Client: The target is large ribosomal subunit protein eL27 from Protostomia: MGKIMRPNKVVLILSGKYAGRKAVIVKNNDDGTPDKQYGHALVAGIDRYPRKVTRRMGKKKLTKYSKIKPFLKVYNYNHLMPTRYTVEIPFDKSVVNKETWKDPAKRRKSRREVKAKFEERYKSKKNPWFFQKLRF

The starting nanobody is: DVQLVESGGGVVQPGGSLRLSCVASGYSERINGYGWYRQAPGKEREKVAHILGGILIYYADSAKGRFTISRDESKNTVYLQMNSLRPEDTAAYYCRALDVEYQDDYWGQGTLVTVSS

Folding the sequences together gives this model.
Amino acid sequence: MGKIMRPNKVVLILSGKYAGRKAVIVKNNDDGTPDKQYGHALVAGIDRYPRKVTRRMGKKKLTKYSKIKPFLKVYNYNHLMPTRYTVEIPFDKSVVNKETWKDPAKRRKSRREVKAKFEERYKSKKNPWFFQKLRF
Amino acid sequence: DVQLVESGGGVVQPGGSLRLSCVASGYSERINGYGWYRQAPGKEREKVAHILGGILIYYADSAKGRFTISRDESKNTVYLQMNSLRPEDTAAYYCRALDVEYQDDYWGQGTLVTVSS
């Protein structure tokens, strides 16, 4: 179990508001921190998935269909299911971290950064599995 | 090589209860969930319930409030507790083991449930 939870690992959310959603680990803490004495991770995930895009789409339609509603949240490892996938997205760590997530004023900026990076990645057609809803 | 064996089916009167069991044998690290499905004569197979990661549970509308899916990890067994049974629940019930990442899945051979007076 130990090294499965690491940055860039794609996980499935198992509980709470975002149950069933895919997310990527931004920062993990295997041994806990002073405020959380268990394994936990900050994840960046997809709440609302983008629509399917085609090569013939104009620029305006491509942008509209590529819109993603992200979320940022800290989870206990017990509420995350690791997958075989990784997605390497270079988030600005000064903007996307646990401390900025806790502050409501900074949270809007953090969410904006995650949204921009996810949409850029989706438009490049990389990591298609991550950007699709689970079918089960 | 994962094999699934269902048991616990039978004949029961309306309003009765049955507990289905599905024992998984063999090993696959990729199995991350289980489901129960059913097929009535002349109908397509339909999902009844699933449990993913041991925590994320789904019930079809027809099962909600009457059926409970659960898992005993120590026995590698998944259960479907069926209460307040109705004639419409008559079907063959199938256990499914899931690997949602690869879309590989495994099916049991089924256990028959008949609800009639």

Consultant: All structures and binding effects here are predicted by computation, not measured in a laboratory.

Client: Numbering each chain sequentially, what does p.Ile55Glu/p.Tyr102Lys do to the nanobody?

Consultant: It is predicted to be deleterious. Ile55 in CDR2 rests against the target's Leu14, and Tyr102 in CDR3 lies against and hydrogen-bonds to the target's Arg84. The candidate has no reliable placement, perhaps because it puts a charge beside leucine and a positive group beside arginine.

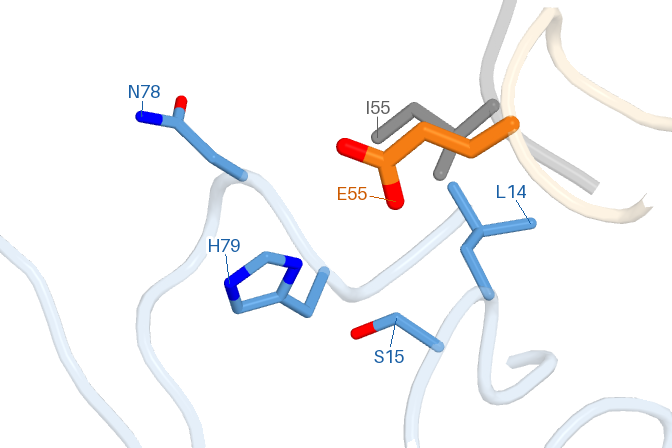
Position 55 with p.Ile55Glu near target Leu14 and Ser15, showing the old side chain in gray, the new in orange and target residues in blue. Throughout, dashed lines are the polar contacts of just the one model drawn; the description keeps to bonds found in a majority of the models.

Client: What about p.Leu52Phe/p.Leu56Val, both in CDR2?

Consultant: The pair is predicted to be damaging. Leu52 nestles against the target's Leu12, Met81 and Phe136, while Leu56 only grazes the stretch from Ile13 to Gly20. Both replacements stay hydrophobic, yet no dependable complex emerges, suggesting that shape matters too.

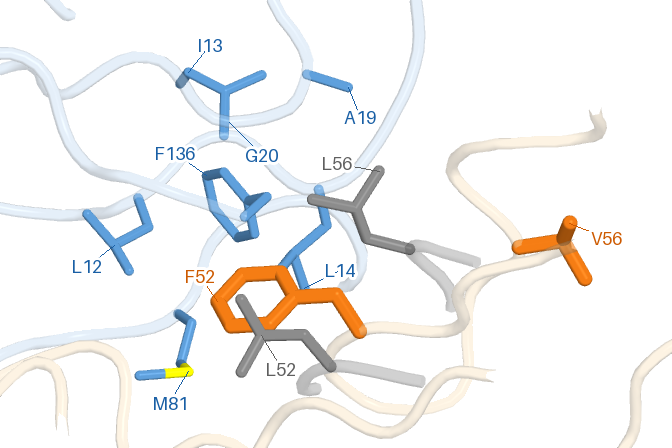
The changes p.Leu52Phe/p.Leu56Val by target Leu12, Leu14, Met81 and Phe136.

Client: And p.Leu52Pro/p.Val100Thr?

Consultant: This is predicted to be deleterious. Both original residues touch the target's Phe136, and the new binding arrangement is uncertain. Proline may distort CDR2, while threonine brings a hydroxyl to a nonpolar contact in CDR3.

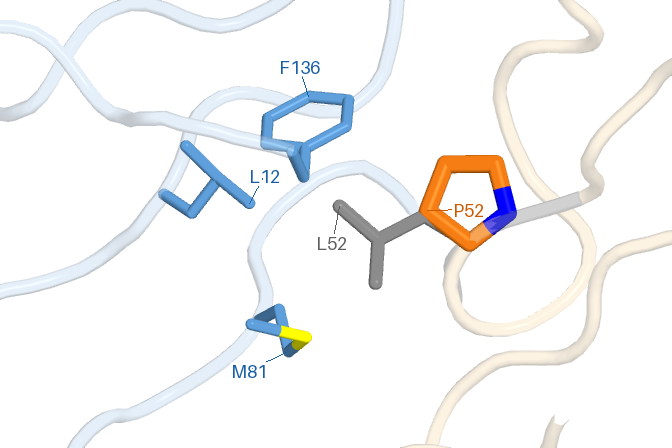
The change p.Leu52Pro, laid onto the parent's pose, with target Leu12, Met81 and Phe136.

Client: How does p.Gly53Ile/p.Glu101Arg fare?

Consultant: It is predicted to be damaging. Gly53 in CDR2 skims the target's Leu14 and Met81. Glu101 in CDR3 lies along target residues Thr83 to Tyr85, forming a salt bridge with Arg84 and a hydrogen bond to its backbone. Charge reversal could explain why the candidate finds no convincing position, as could crowding at 53.

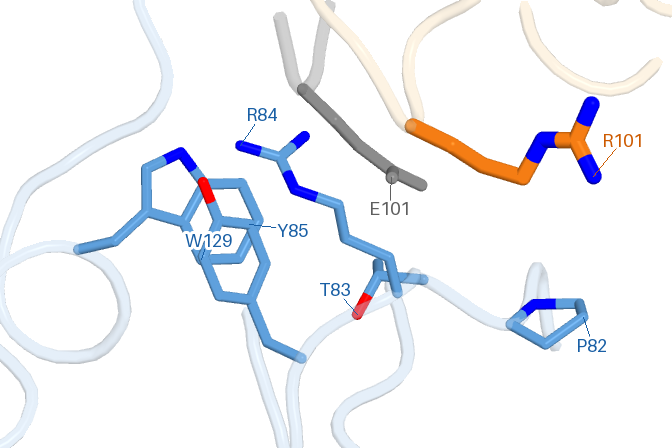
The change p.Glu101Arg, laid onto the parent's pose, with target Thr83, Arg84 and Tyr85.

Client: What happens with p.Ile55Val/p.Glu101Asp?

Consultant: These changes are predicted to be deleterious. Each keeps its chemistry but loses a carbon, and the model cannot settle on a complex. Reach may matter, toward the target's Leu14 from 55 or its Arg84 from 101.

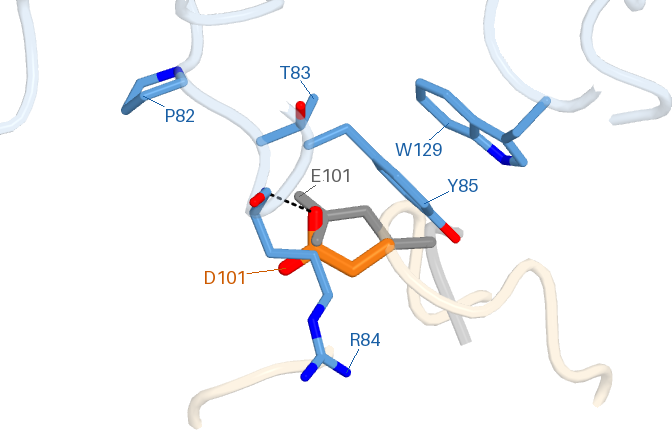
The change p.Glu101Asp near target Thr83, Arg84 and Tyr85.

Client: Take p.Leu52Tyr/p.Gly53Leu.

Consultant: That combination is predicted to be damaging. It enlarges neighboring residues facing the target's hydrophobic patch around Met81, and no trustworthy pose results. The patch may lack room for the added bulk.

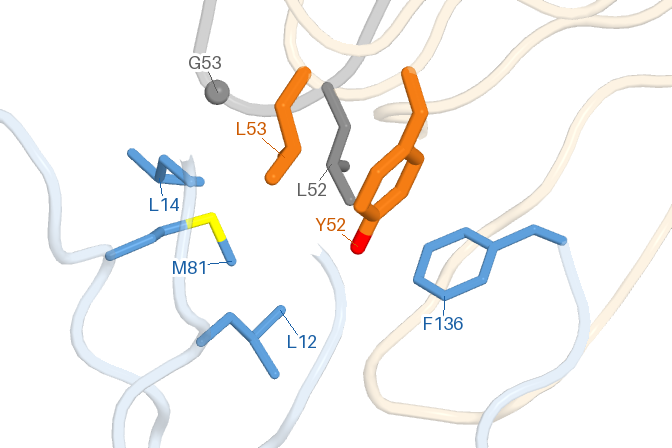
The changes p.Leu52Tyr/p.Gly53Leu with target Leu12, Leu14, Met81 and Phe136.

Client: What of p.Leu56Glu/p.Glu101Asp?

Consultant: It is predicted to be deleterious. Leu56's light touch near the target's Leu14 and Ala19 gives way to a charge, and the acid facing Arg84 is shortened. The placement is unreliable, as in the earlier Asp101 candidate, though neither isolates that change.

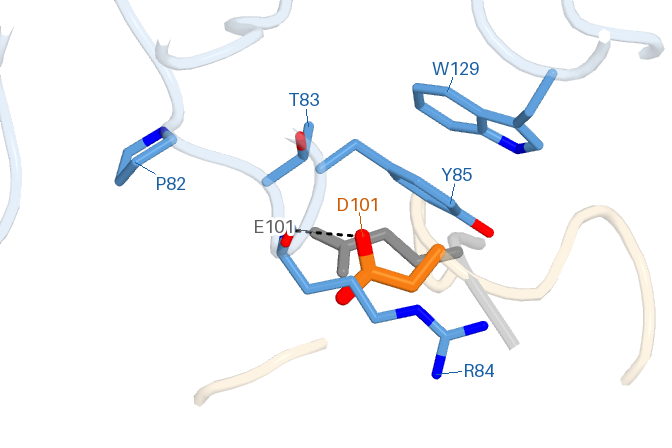
The change p.Glu101Asp beside target Pro82, Thr83, Arg84 and Tyr85.

Client: And p.Asn32Phe/p.Gly53Tyr?

Consultant: Together they are predicted to be damaging, so the starting design remains the parent. Asn32 in CDR1 leans on the target's Met81, which Gly53 also brushes. The complex becomes uncertain, possibly because both rings compete for limited space.

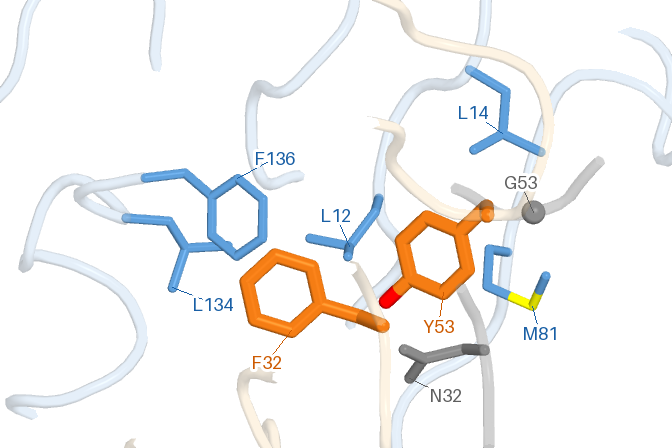
The changes p.Asn32Phe/p.Gly53Tyr around target Leu14, Met81 and Phe136.

Client: What does p.Tyr58Arg/p.Gln103Glu do?

Consultant: It is predicted to be beneficial and becomes the parent. Neither original residue has a lasting target contact. Now Arg58 in CDR2 hydrogen-bonds to the backbone of the target's Ala19, and Glu103 in CDR3 forms a salt bridge with its Arg135. The binder's Glu101 also pairs with target Lys3. Acids plausibly suit this basic surface, but the changes share the credit.

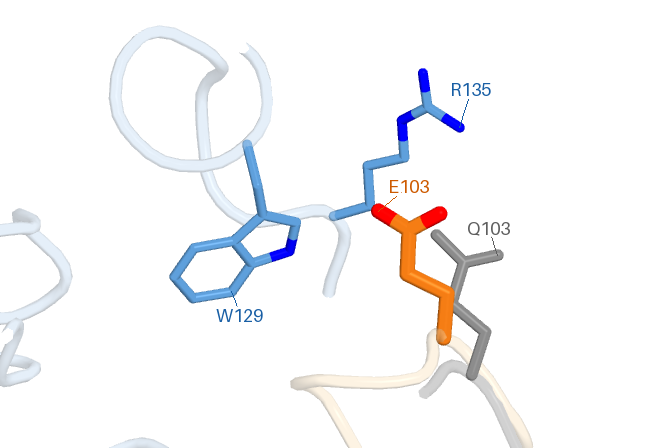
The change p.Gln103Glu with target Trp129 and Arg135.

Client: From that parent, how about p.Leu52Val/p.Leu56Ile?

Consultant: This is predicted to be strongly deleterious. Here Leu52 contacts the target's Leu14, Met81 and Phe136, and Leu56 sits against Leu14 and Ala19. No credible pose survives. Valine may be too short at 52, or isoleucine the wrong shape at 56.

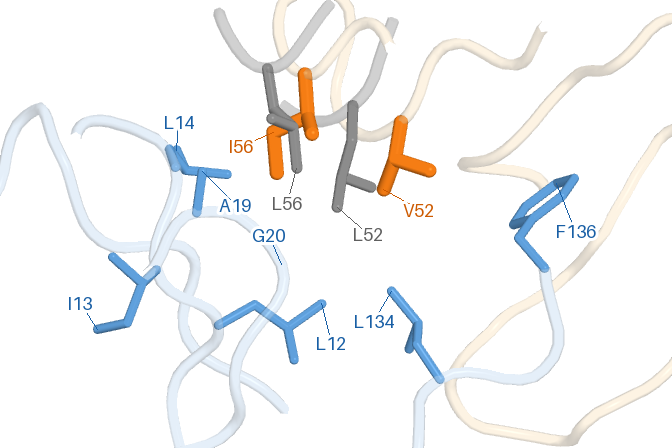
The changes p.Leu52Val/p.Leu56Ile near target Leu14, Ala19 and Phe136.

Client: What about p.Leu98Arg/p.Tyr102Leu, both in CDR3?

Consultant: The pair is predicted to be advantageous, and both changes carry forward. Arg98 keeps leucine's contact with the target's Phe136 and adds a hydrogen bond to the Arg135 backbone, probably because its long stem can pack while its tip donates. Leu102 gives up tyrosine's hydrogen bond to target Arg84 but still lies against it, and the binder's Asp99 gains a salt bridge to that arginine.

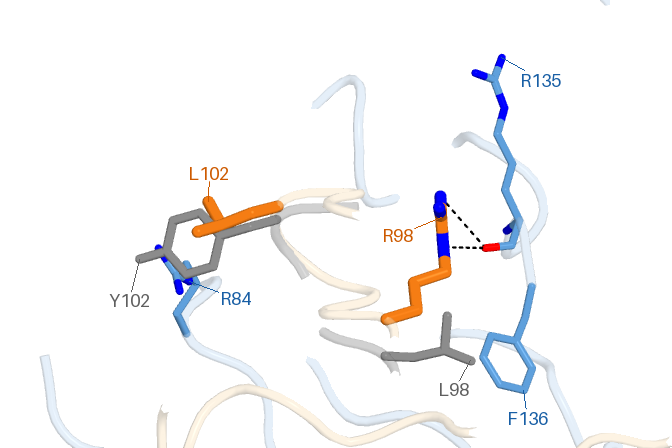
The changes p.Leu98Arg/p.Tyr102Leu with target Arg84, Arg135 and Phe136.

Client: And p.His50Ile/p.Glu101Tyr?

Consultant: It is predicted to be severely damaging. Ile50 in CDR2 still meets the target's Phe136, as histidine does. Tyr101, however, merely rests on target Arg84, losing glutamate's salt bridges to Lys3 and Arg84 and its hydrogen bonds to Arg84 and Tyr85. The binder shifts, and despite some new packing, Arg98's hydrogen bond and Asp99's salt bridge disappear. Losing the acid is the likelier cause.

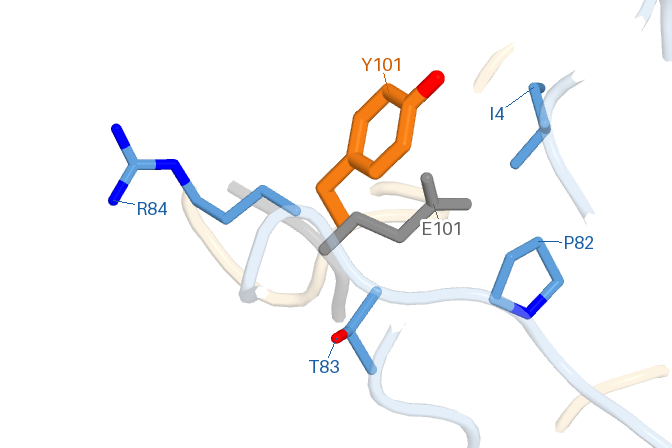
The change p.Glu101Tyr, with the old binder laid onto the new pose, near target Ile4, Thr83 and Arg84.

Client: How does p.Leu52Gly/p.Arg96Phe come out?

Consultant: The candidate is predicted to be highly deleterious. Glycine removes the side chain touching the target's Leu14, Met81 and Phe136, while phenylalanine replaces a CDR3 arginine that scarcely reaches Phe136. The pose is undetermined, perhaps because of the gap left at 52.

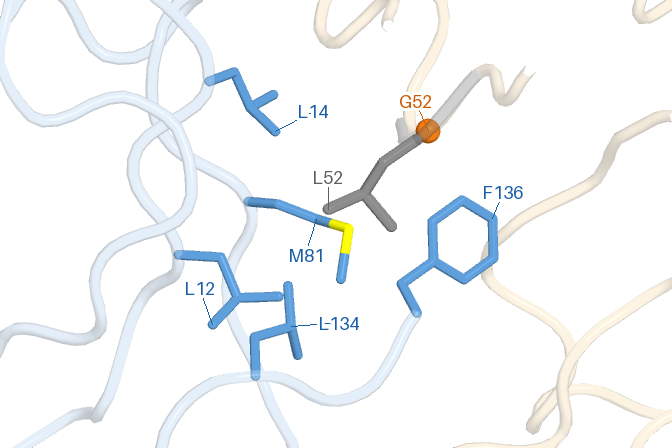
The change p.Leu52Gly, laid onto the parent's pose, with target Leu14, Met81 and Phe136.

Client: Consider p.Gly33Ala/p.Leu52Ile.

Consultant: This is predicted to be beneficial, giving a new parent. In CDR1, Ala33 packs against the target's Phe136, which glycine hardly touches. Ile52 keeps Phe136 but lets go of Leu14 and Met81. The binder's Arg96 also closes on Phe136, while Val100 leaves it and Asp99 loses its salt bridge. A snugger fit around the ring may outweigh those losses.

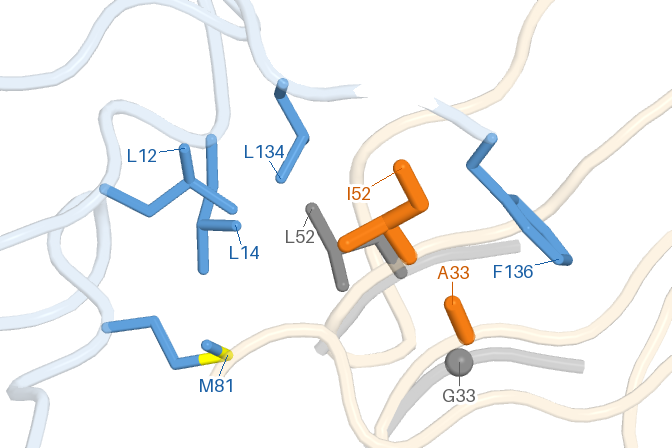
The changes p.Gly33Ala/p.Leu52Ile with target Leu14, Met81 and Phe136.

Client: What follows from p.Ser28Thr/p.Leu56Tyr?

Consultant: They are predicted to be advantageous, and the parent takes both. Tyr56 retains leucine's contacts with the target's Leu14 and Ala19 and extends to Gly20, although Arg58 loses its hydrogen bond to Ala19. Position 28 in CDR1 makes no persistent contact either way. A flat ring covering small residues is the likelier explanation, though it is not tried alone.

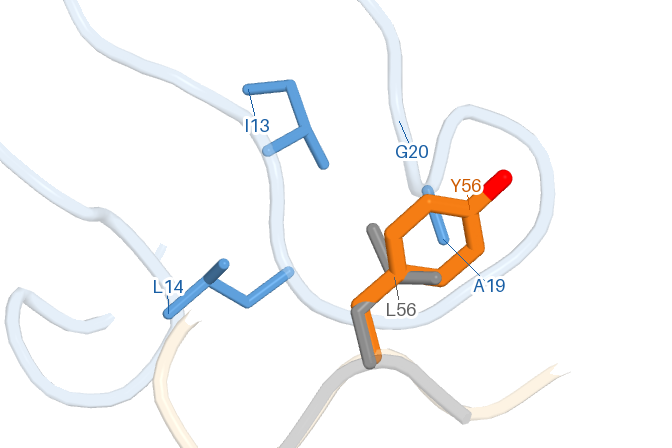
The change p.Leu56Tyr with target Ile13, Leu14, Ala19 and Gly20.

Client: And p.Gly53Ser/p.Tyr56Lys?

Consultant: That is predicted to be very damaging. Lysine replaces the ring covering the target's Leu14, Ala19 and Gly20 with a flexible, charged chain, and serine adds a side chain near Leu14 and Met81. Either could explain the lack of a reliable complex.

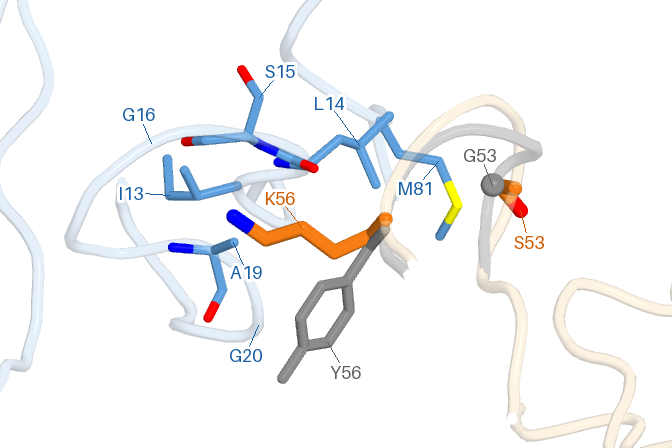
The changes p.Gly53Ser/p.Tyr56Lys, laid onto the parent's pose, near target Leu14, Ala19, Gly20 and Met81.

Client: What about p.Asn32Val/p.Val100Ala?

Consultant: It is predicted to be strongly deleterious. In the parent, Asn32 touches the target's Met81, while Val100 rests on its Leu134 and hydrogen-bonds through the backbone to Trp129. The candidate cannot be placed with confidence. Alanine may cover Leu134 poorly, and valine lacks asparagine's shape and polarity.

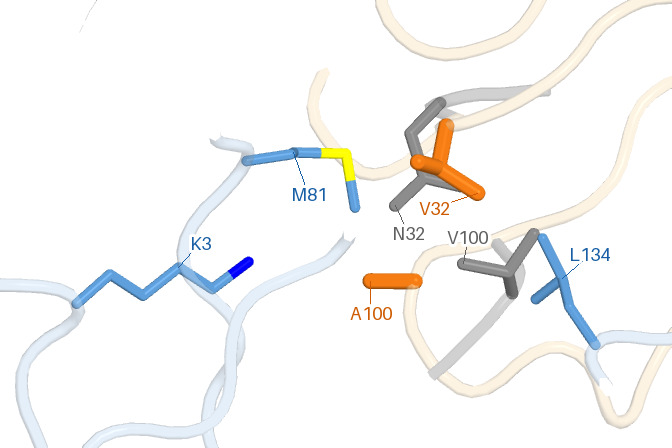
The changes p.Asn32Val/p.Val100Ala, laid onto the parent's pose, with target Lys3, Met81 and Leu134.

Client: How does p.Gly35Pro/p.Tyr56Arg fare?

Consultant: The pair is predicted to be severely damaging. Gly35 in CDR1 just brushes the target's Phe136, and proline there may disturb the backbone. Arginine puts a charge where Tyr56 covers the target's nonpolar Leu14 and Ala19. No convincing pose remains.

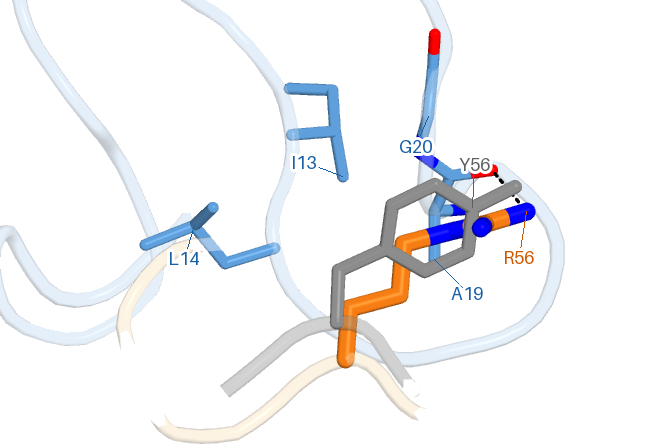
The change p.Tyr56Arg with target Ile13, Leu14, Ala19 and Gly20.

Client: Which design is best overall?

Consultant: The one carrying p.Ser28Thr/p.Gly33Ala/p.Leu52Ile/p.Leu56Tyr/p.Tyr58Arg/p.Leu98Arg/p.Tyr102Leu/p.Gln103Glu. It is predicted to be greatly advantageous over the start, with a confidently modelled interface. Its sequence is: DVQLVESGGGVVQPGGSLRLSCVASGYTERINAYGWYRQAPGKEREKVAHIIGGIYIRYADSAKGRFTISRDESKNTVYLQMNSLRPEDTAAYYCRARDVELEDDYWGQGTLVTVSS

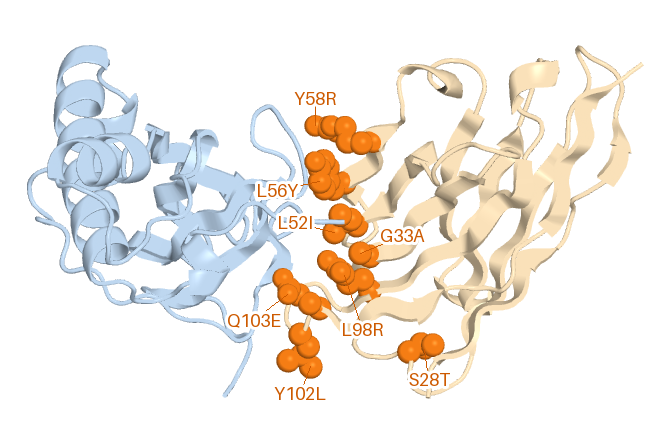
The whole final complex, with the target pale blue, the binder pale orange and side chains that differ from the start as orange spheres.

Client: What does this target want from a binder?

Consultant: The predictions favor a close fit around the target's Phe136, supplied by the binder's Ala33, His50, Ile52, Arg96 and Arg98. Framework Lys47 and Arg98 hydrogen-bond to the backbone of Phe136 and Arg135, respectively. The target's Leu14, Ala19 and Gly20 suit hydrophobic cover, with isoleucine at binder position 55 and tyrosine at 56.

In CDR3, the predictions favor glutamate at 101, pairing with target Lys3 and hydrogen-bonding to Arg84 and Tyr85. It is flanked by valine against Leu134 and leucine against Arg84. The contacts first made by the binder's Arg58 and Glu103 do not persist, so they look less central.

Since the changes come in pairs, each warning is an inference. The predictions favor keeping the binder's Gly53 and Asn32 and a leucine-sized aliphatic residue at 52. They disfavor charges at 55 or 56, proline at 35 or 52, and shortening Glu101 or removing its negative charge.